Biochemist: The target is the MIB/HERC2 domain of the human E3 ubiquitin-protein ligase HECTD1.

Target sequence: VRSQVLKYMVPGARVIRGLDWKWRDQDGSPQGEGTVTGELHNGWIDVTWDAGGSNSYRMGAEGKFDLKLAPGY

Starting antibody Fv, numbered sequentially along each chain: VH: QVQLVQSGAEVKKPGSSVKVSCKASGGTLSVQPVSWVRQAPGQGLEYLGWIIPINGFPKYNEKFKGRVTITADKSTSTAYMELSSLRSEDTAVYYCARDGFSSSSYYGFDYWGQGTMVTVSS VL: DVVMTQSPLSLPVTLGQPASISCRSSQSLLNNDGYSNLYWFQQRPGQSPRRLIYKASDRDSGVPDRFSGSGSGTDFTLKISRVEAEDVGVYYCMQLMRGPYTFGQGTKLEIK

Structural biologist: All the structures and outcomes here come from comparing computed complexes, not from measurements.

Biochemist: Take VH S to E at position 105, Y to S at 106 and Y to F at 107, with VL M to F at 97. Is that expected to enhance or reduce affinity?

Structural biologist: It is expected to reduce it. In CDR-H3, S105 has no steady contact and both tyrosines only graze the target, while VL M97 makes a backbone hydrogen bond with target S54. The variant cannot be placed reliably, and no single substitution can be blamed.

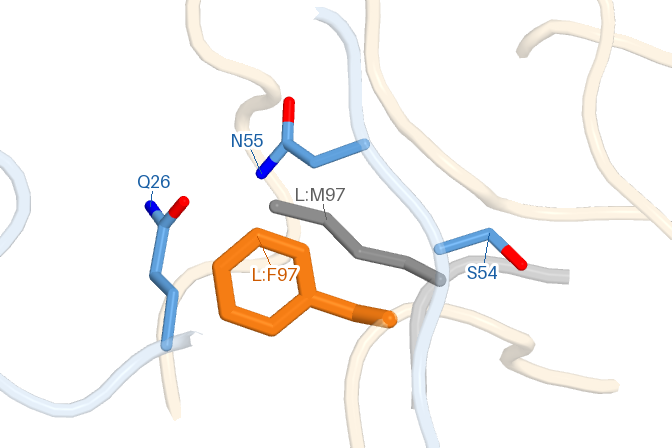
VL M to F at position 97 near target Q26, S54 and N55, with the old side chain gray, the new one orange and target residues blue. The close-ups each come from a single predicted structure, whose polar contacts are dashed; some don't hold up in repeat predictions, and the text doesn't count them.

Biochemist: Does VL G to N at position 99 damage binding?

Structural biologist: No, predicted binding is stable. This CDR-L3 glycine skims target G52 and G53. Asparagine rests against G52 and VH gains contacts, but VL M97 loses its bond to target S54. The changes may cancel, and the starting sequence remains the working design.

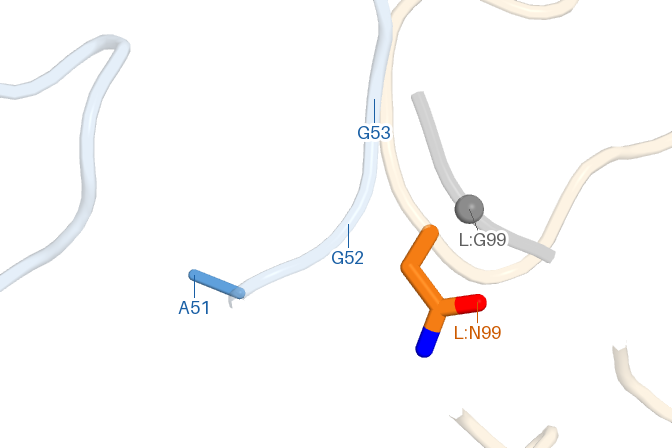
VL G to N at position 99, with target A51, G52 and G53.

Biochemist: Does VL N to V at position 32 weaken or strengthen the grip?

Structural biologist: It greatly weakens the predicted grip. This CDR-L1 asparagine lies against target W23, W44 and N55, and hydrogen-bonds to Q26, N55 and the S56 backbone. Valine's side chain can neither donate nor accept hydrogen bonds, probably explaining why no dependable binding mode emerges.

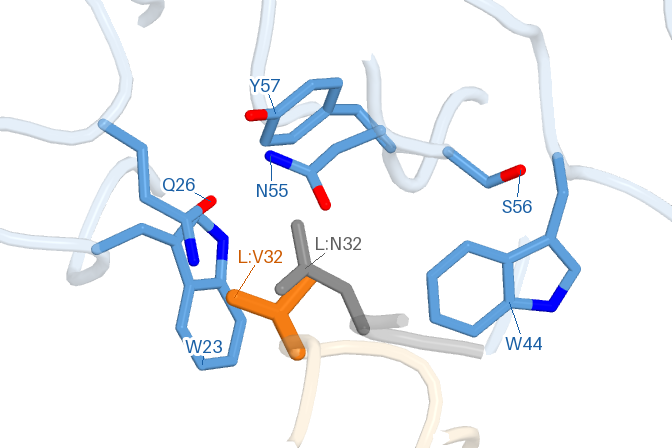
VL N to V at position 32, with target W23, Q26, W44, N55 and S56.

Biochemist: How should VH I to F at position 52 with I to V at 54 affect affinity?

Structural biologist: They are expected to reduce it. In CDR-H2, I52 sits against target T35 and I54 just reaches target G12. The variant's placement is uncertain. The phenyl ring may be too bulky, though the pair doesn't isolate it.

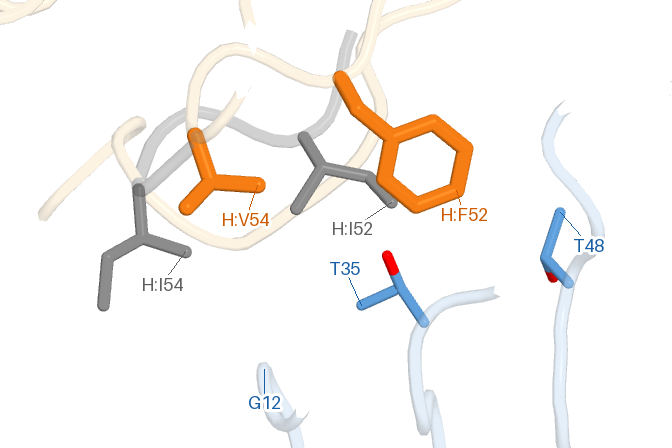
VH I to F at position 52 and I to V at 54, with target G12, T35 and T48.

Biochemist: Assess whether VH F to R at position 57 damages binding.

Structural biologist: It doesn't; predicted binding improves, and this becomes the working design. Like phenylalanine, the CDR-H2 arginine lies against target R14, but it adds a salt bridge to target D50. VH K59 also gains a hydrogen bond to the target A51 backbone. These gains apparently outweigh having two positive charges close together.

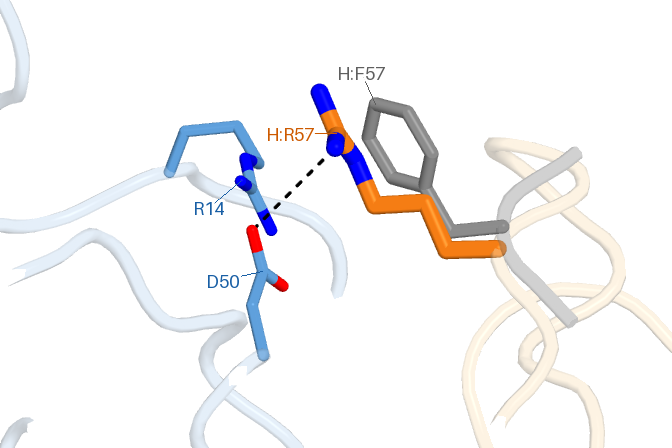
VH F to R at position 57, with target R14 and D50.

Biochemist: What happens to the grip with VH V to H at position 31, plus VL D to R at 33, N to Y at 37 and L to D at 96?

Structural biologist: The modelled grip is essentially unchanged, so the variant is set aside. VH H31 trades packing at target P11 and G12 for a hydrogen bond to the P11 backbone. VL R33 bonds to target H41 where aspartate bonds to S56. VL Y37 reaches further than asparagine, engaging target S54 through S56, while VL 96 stays marginal. Losing the CDR-H2 contacts with target T35 may offset the gains.

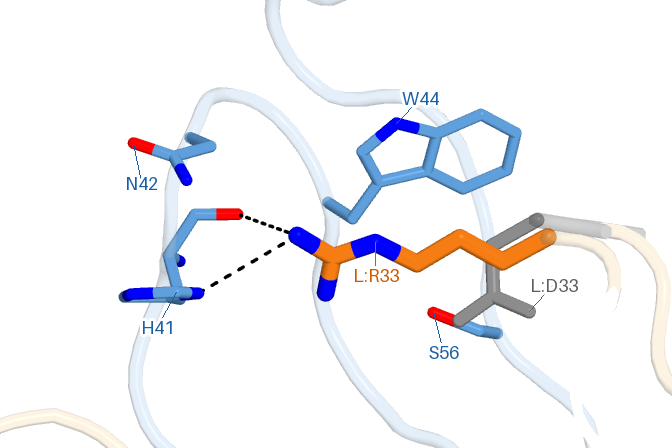
VL D to R at position 33, with target H41, N42, W44 and S56.

Biochemist: Are VH V to H at position 31, I to V at 54 and S to E at 105, with VL D to R at 33, affinity-enhancing or affinity-reducing?

Structural biologist: They are expected to be enhancing, and all four enter the working design. Their own contacts don't explain it: VH H31 and V54 only brush the target, VH E105 has no steady partner, and VL R33 keeps target W44 but loses the S56 bond. The binder shifts, however, so VH N55 bonds to the target G12 backbone instead of T35, and VH K59 to the target D50 backbone instead of A51. That repositioning may be the benefit.

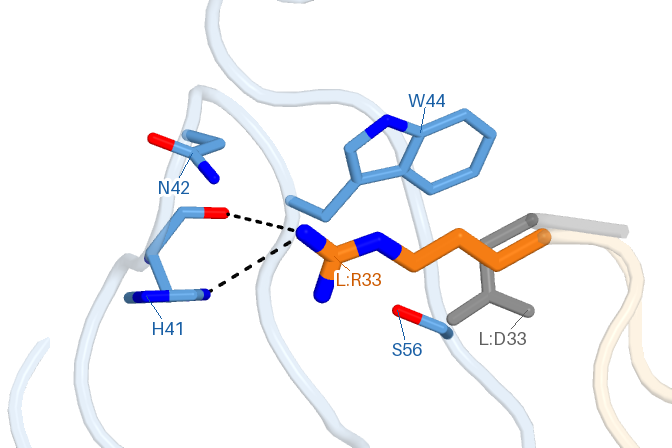
VL D to R at position 33, beside target H41, N42, W44 and S56.

Biochemist: Does VH H back to V at position 31, with VL N to Y at 32, damage binding?

Structural biologist: It does; predicted binding suffers badly, with no convincing arrangement of the complex. VH H31 only grazes target P11, so suspicion falls on VL 32. Tyrosine can hydrogen-bond, but is probably too long to reproduce asparagine's bonds to target Q26, N55 and S56.

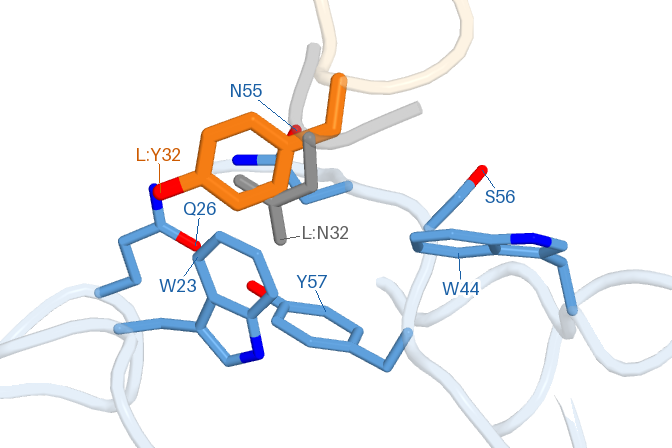
VL N to Y at position 32, with target W23, Q26, W44, N55 and S56.

Biochemist: Does VH S to K at position 103 loosen or tighten the grip?

Structural biologist: Neither, by prediction, so the working design stands. This CDR-H3 serine hardly reaches target H41, and lysine only skims E39 and H41. Nearby VH S102 and Y107 pick up contacts with target E39, without evident benefit.

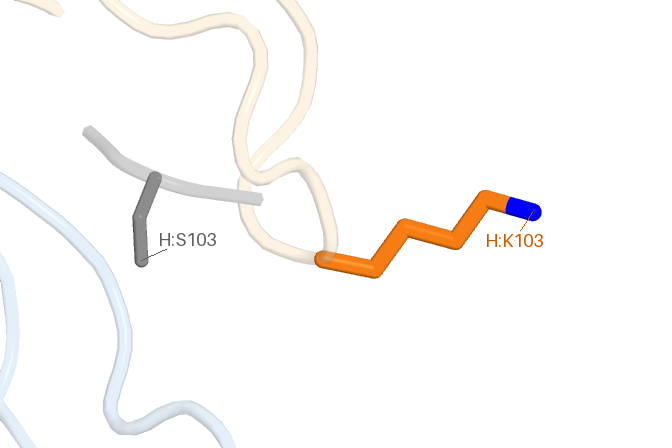
VH S to K at position 103, with the old binder overlaid on the new pose and no target residue near enough to draw.

Biochemist: Is VH I to Y at position 52 expected to raise or lower affinity?

Structural biologist: It is expected to lower it sharply. Isoleucine now nestles against target G12 and T37, and with tyrosine the binder finds no reliable position. Together with the phenylalanine variant, this suggests too little room for an aromatic ring.

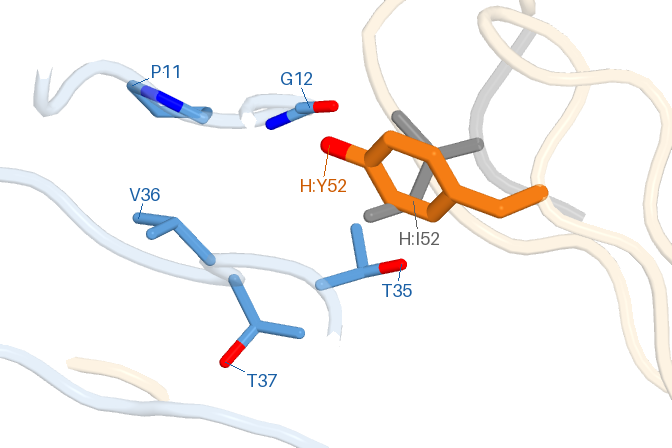
VH I to Y at position 52, with target P11, G12, T35 and T37.

Biochemist: Assess whether VL R to S at position 33 with M to R at 97 harms binding.

Structural biologist: It does; computed binding suffers. VL S33 still meets target W44, and VL R97 keeps the backbone bond to target S54 while adding contacts there and at N55. VL G99 loses its backbone bond to target G52, which may matter, but the contacts don't clearly explain the decline.

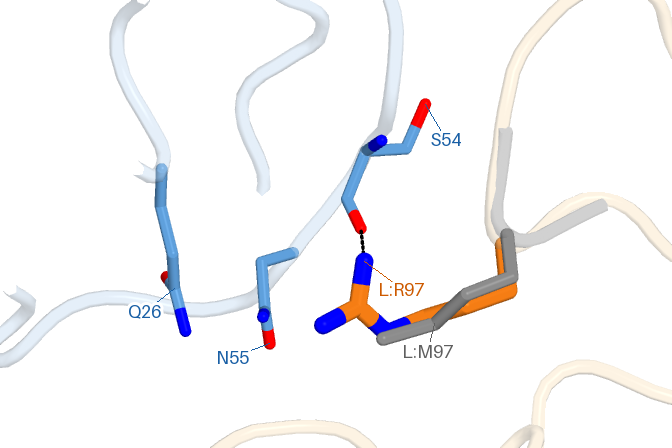
VL M to R at position 97, with target Q26, S54 and N55.

Biochemist: Do VL R to Q at position 33 and R to Y at 98 weaken or strengthen the grip?

Structural biologist: Neither; the predicted grip is about the same, and they aren't kept. Glutamine holds on to target W44 and adds a hydrogen bond to S56, whereas tyrosine largely gives up arginine's contact with target G52. VH gains around target T37 bring no net advantage.

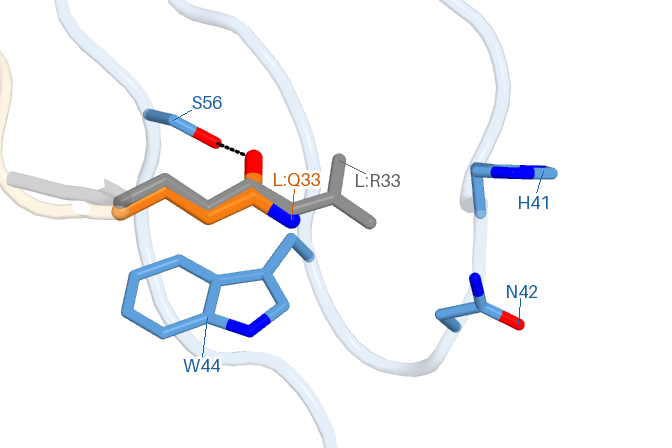
VL R to Q at position 33, with target H41, N42, W44 and S56.

Biochemist: Would VH F to H at position 101 with VL G to N at 99 enhance or reduce affinity?

Structural biologist: It is expected to do neither, leaving the working design as it is. Either ring at VH 101 scarcely meets the target. VL N99 leans on target G52 and preserves the bond to it, plausibly because that bond uses only backbone atoms.

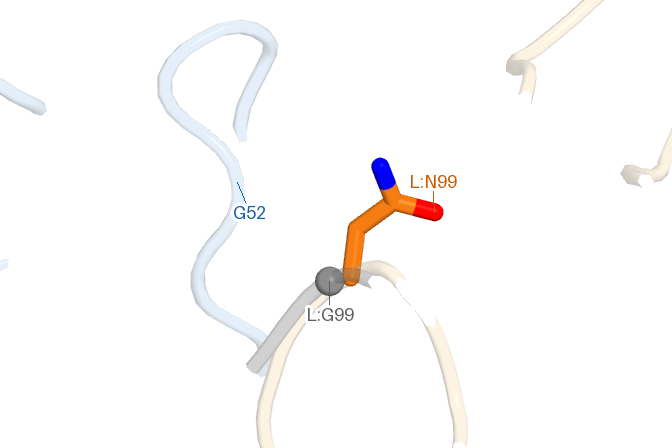
VL G to N at position 99, with target G52.

Biochemist: Is binding damaged by VH R to Q at position 57 with VL L to H at 96?

Structural biologist: Yes, modelled binding suffers. Glutamine loses arginine's close contact with target R14, while VL 96 remains at the fringe of target S54. VH K59 swaps its backbone bond at target D50 for a salt bridge, and VL Y101 loses its bond to target S54. Either substitution could be responsible.

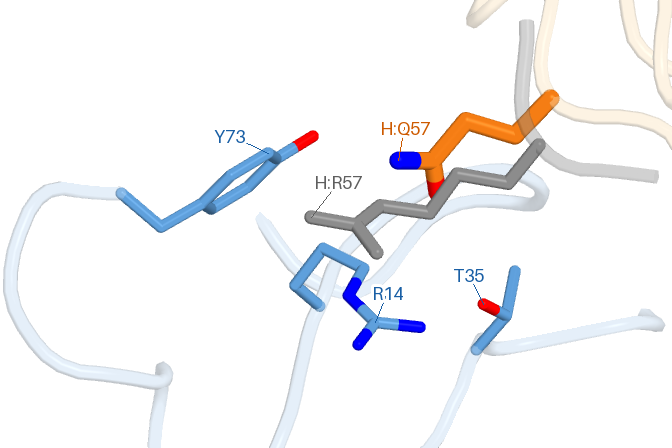
VH R to Q at position 57, with target R14, T35 and Y73.

Biochemist: What does VH R to M at position 57 do to the grip?

Structural biologist: The predicted grip is essentially unchanged, and arginine stays. Methionine keeps the packing against target R14 without the charge repulsion. Arginine lacks its salt bridge to target D50 in this working design, so a long, flexible chain against R14 may be enough here.

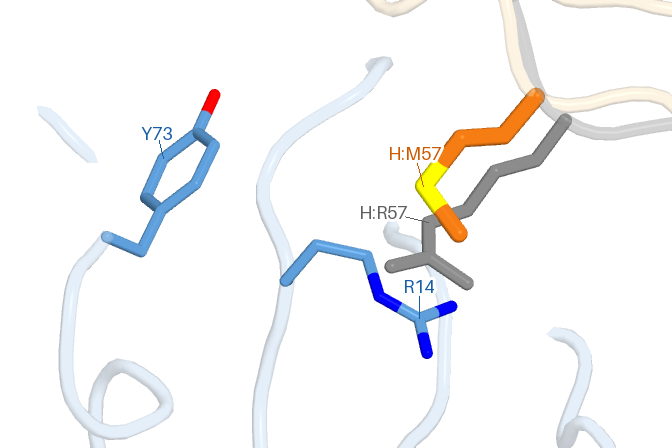
VH R to M at position 57, with target R14 and Y73.

Biochemist: Take VH S to H at position 102, with VL N to Q at 31, N to W at 32 and R to K at 98. Enhancing or reducing?

Structural biologist: Expected to be strongly reducing, with no trustworthy placement. VH S102 and VL N31 make little or no contact beforehand, and VL R98 rests on target G52. Losing the VL N32 hydrogen bonds is the likeliest cause, since replacing that residue alone with valine is also very costly.

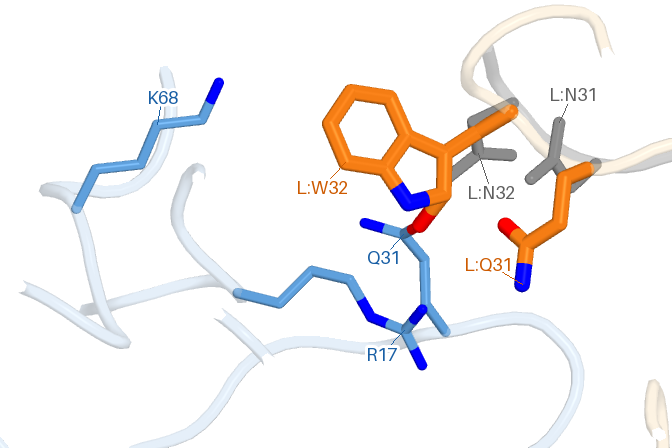
VL N to W at position 32 and N to Q at 31, with the old binder overlaid on the new pose and target R17, Q31 and K68 drawn.

Biochemist: Do VH W to L at position 50 and N to T at 55, with VL R to H at 33 and Y to L at 101, damage binding?

Structural biologist: They do; predicted binding suffers. The smaller leucines lose VH W50's packing against target T37 and T48 and VL Y101's hydrogen bond to target S54. VH T55 drops the bond to target G12, though VL H33 retains target W44. The binder shifts and CDR-L3 loses its backbone bonds, so the cost may be shared.

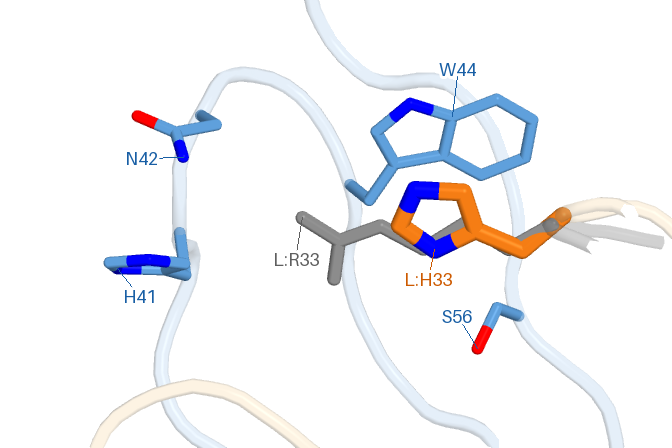
VL R to H at position 33, with target H41, N42, W44 and S56.

Biochemist: Does VH P to R at position 33 with VL N to Y at 37 weaken or strengthen the grip?

Structural biologist: It strengthens the predicted grip, and both join the working design. VH R33, like proline, only grazes target T37. At VL 37, asparagine hardly reaches target S54, whereas tyrosine lies against target N55 and hydrogen-bonds to D46 and the S56 backbone. Tyrosine looks the likelier contributor, but it is never tried alone, and the earlier combination containing it is neutral.

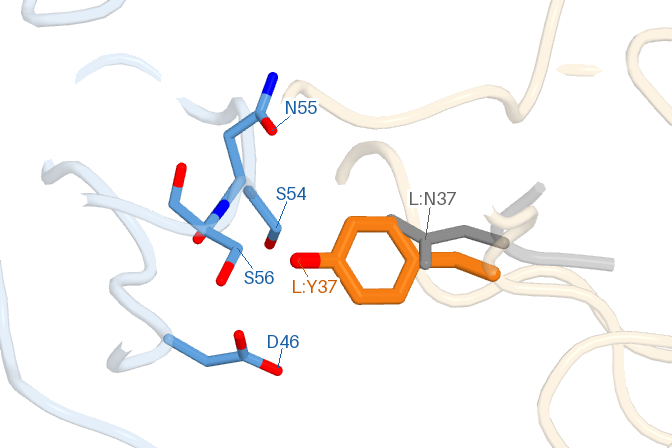
VL N to Y at position 37, with target D46, S54, N55 and S56.

Biochemist: Which design comes out best overall?

Structural biologist: This one, carrying VH H31, R33, V54, R57 and E105 with VL R33 and Y37. Its predicted binding is far better than the starting design's, though confidence in the interface is moderate.

Final sequence: VH: QVQLVQSGAEVKKPGSSVKVSCKASGGTLSHQRVSWVRQAPGQGLEYLGWIIPVNGRPKYNEKFKGRVTITADKSTSTAYMELSSLRSEDTAVYYCARDGFSSSEYYGFDYWGQGTMVTVSS VL: DVVMTQSPLSLPVTLGQPASISCRSSQSLLNNRGYSYLYWFQQRPGQSPRRLIYKASDRDSGVPDRFSGSGSGTDFTLKISRVEAEDVGVYYCMQLMRGPYTFGQGTKLEIK

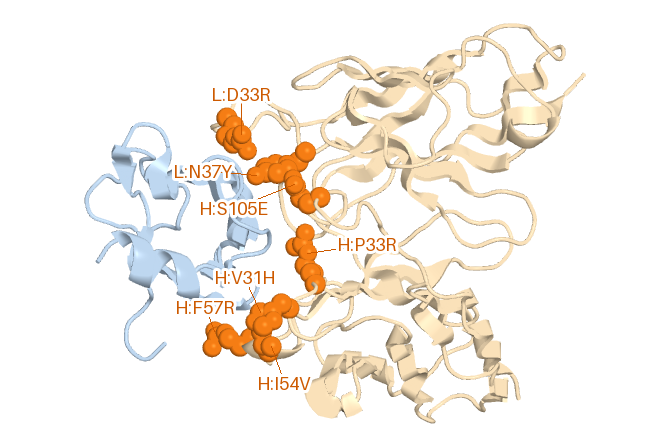
The whole final complex, with the target pale blue, the binder pale orange and side chains that differ from the start as orange spheres.

Biochemist: What does this target want from a binder?

Structural biologist: The predictions favor hydrogen bonding along the target's G52 to S56 strand. The clearest preference is for a small polar amide, asparagine, at VL 32. Around it, the favored design has tyrosines at VL 37 and 101, backbone bonds from VL 97 and 99, and VL 33 against target W44, a contact various side chains can make. In VH, the predictions favor tryptophan at 50 against target T48, aliphatic isoleucine at 52 and asparagine at 55 near target G12, arginine or methionine at 57 against target R14, and lysine at 59 reaching target D50.

They argue against hydrophobic or aromatic replacements at VL 32, aromatic rings at VH 52, and stripping the VH 50, VH 55 and VL 101 contacts together. Extra contacts from CDR-H3 alone are no assurance of better predicted binding.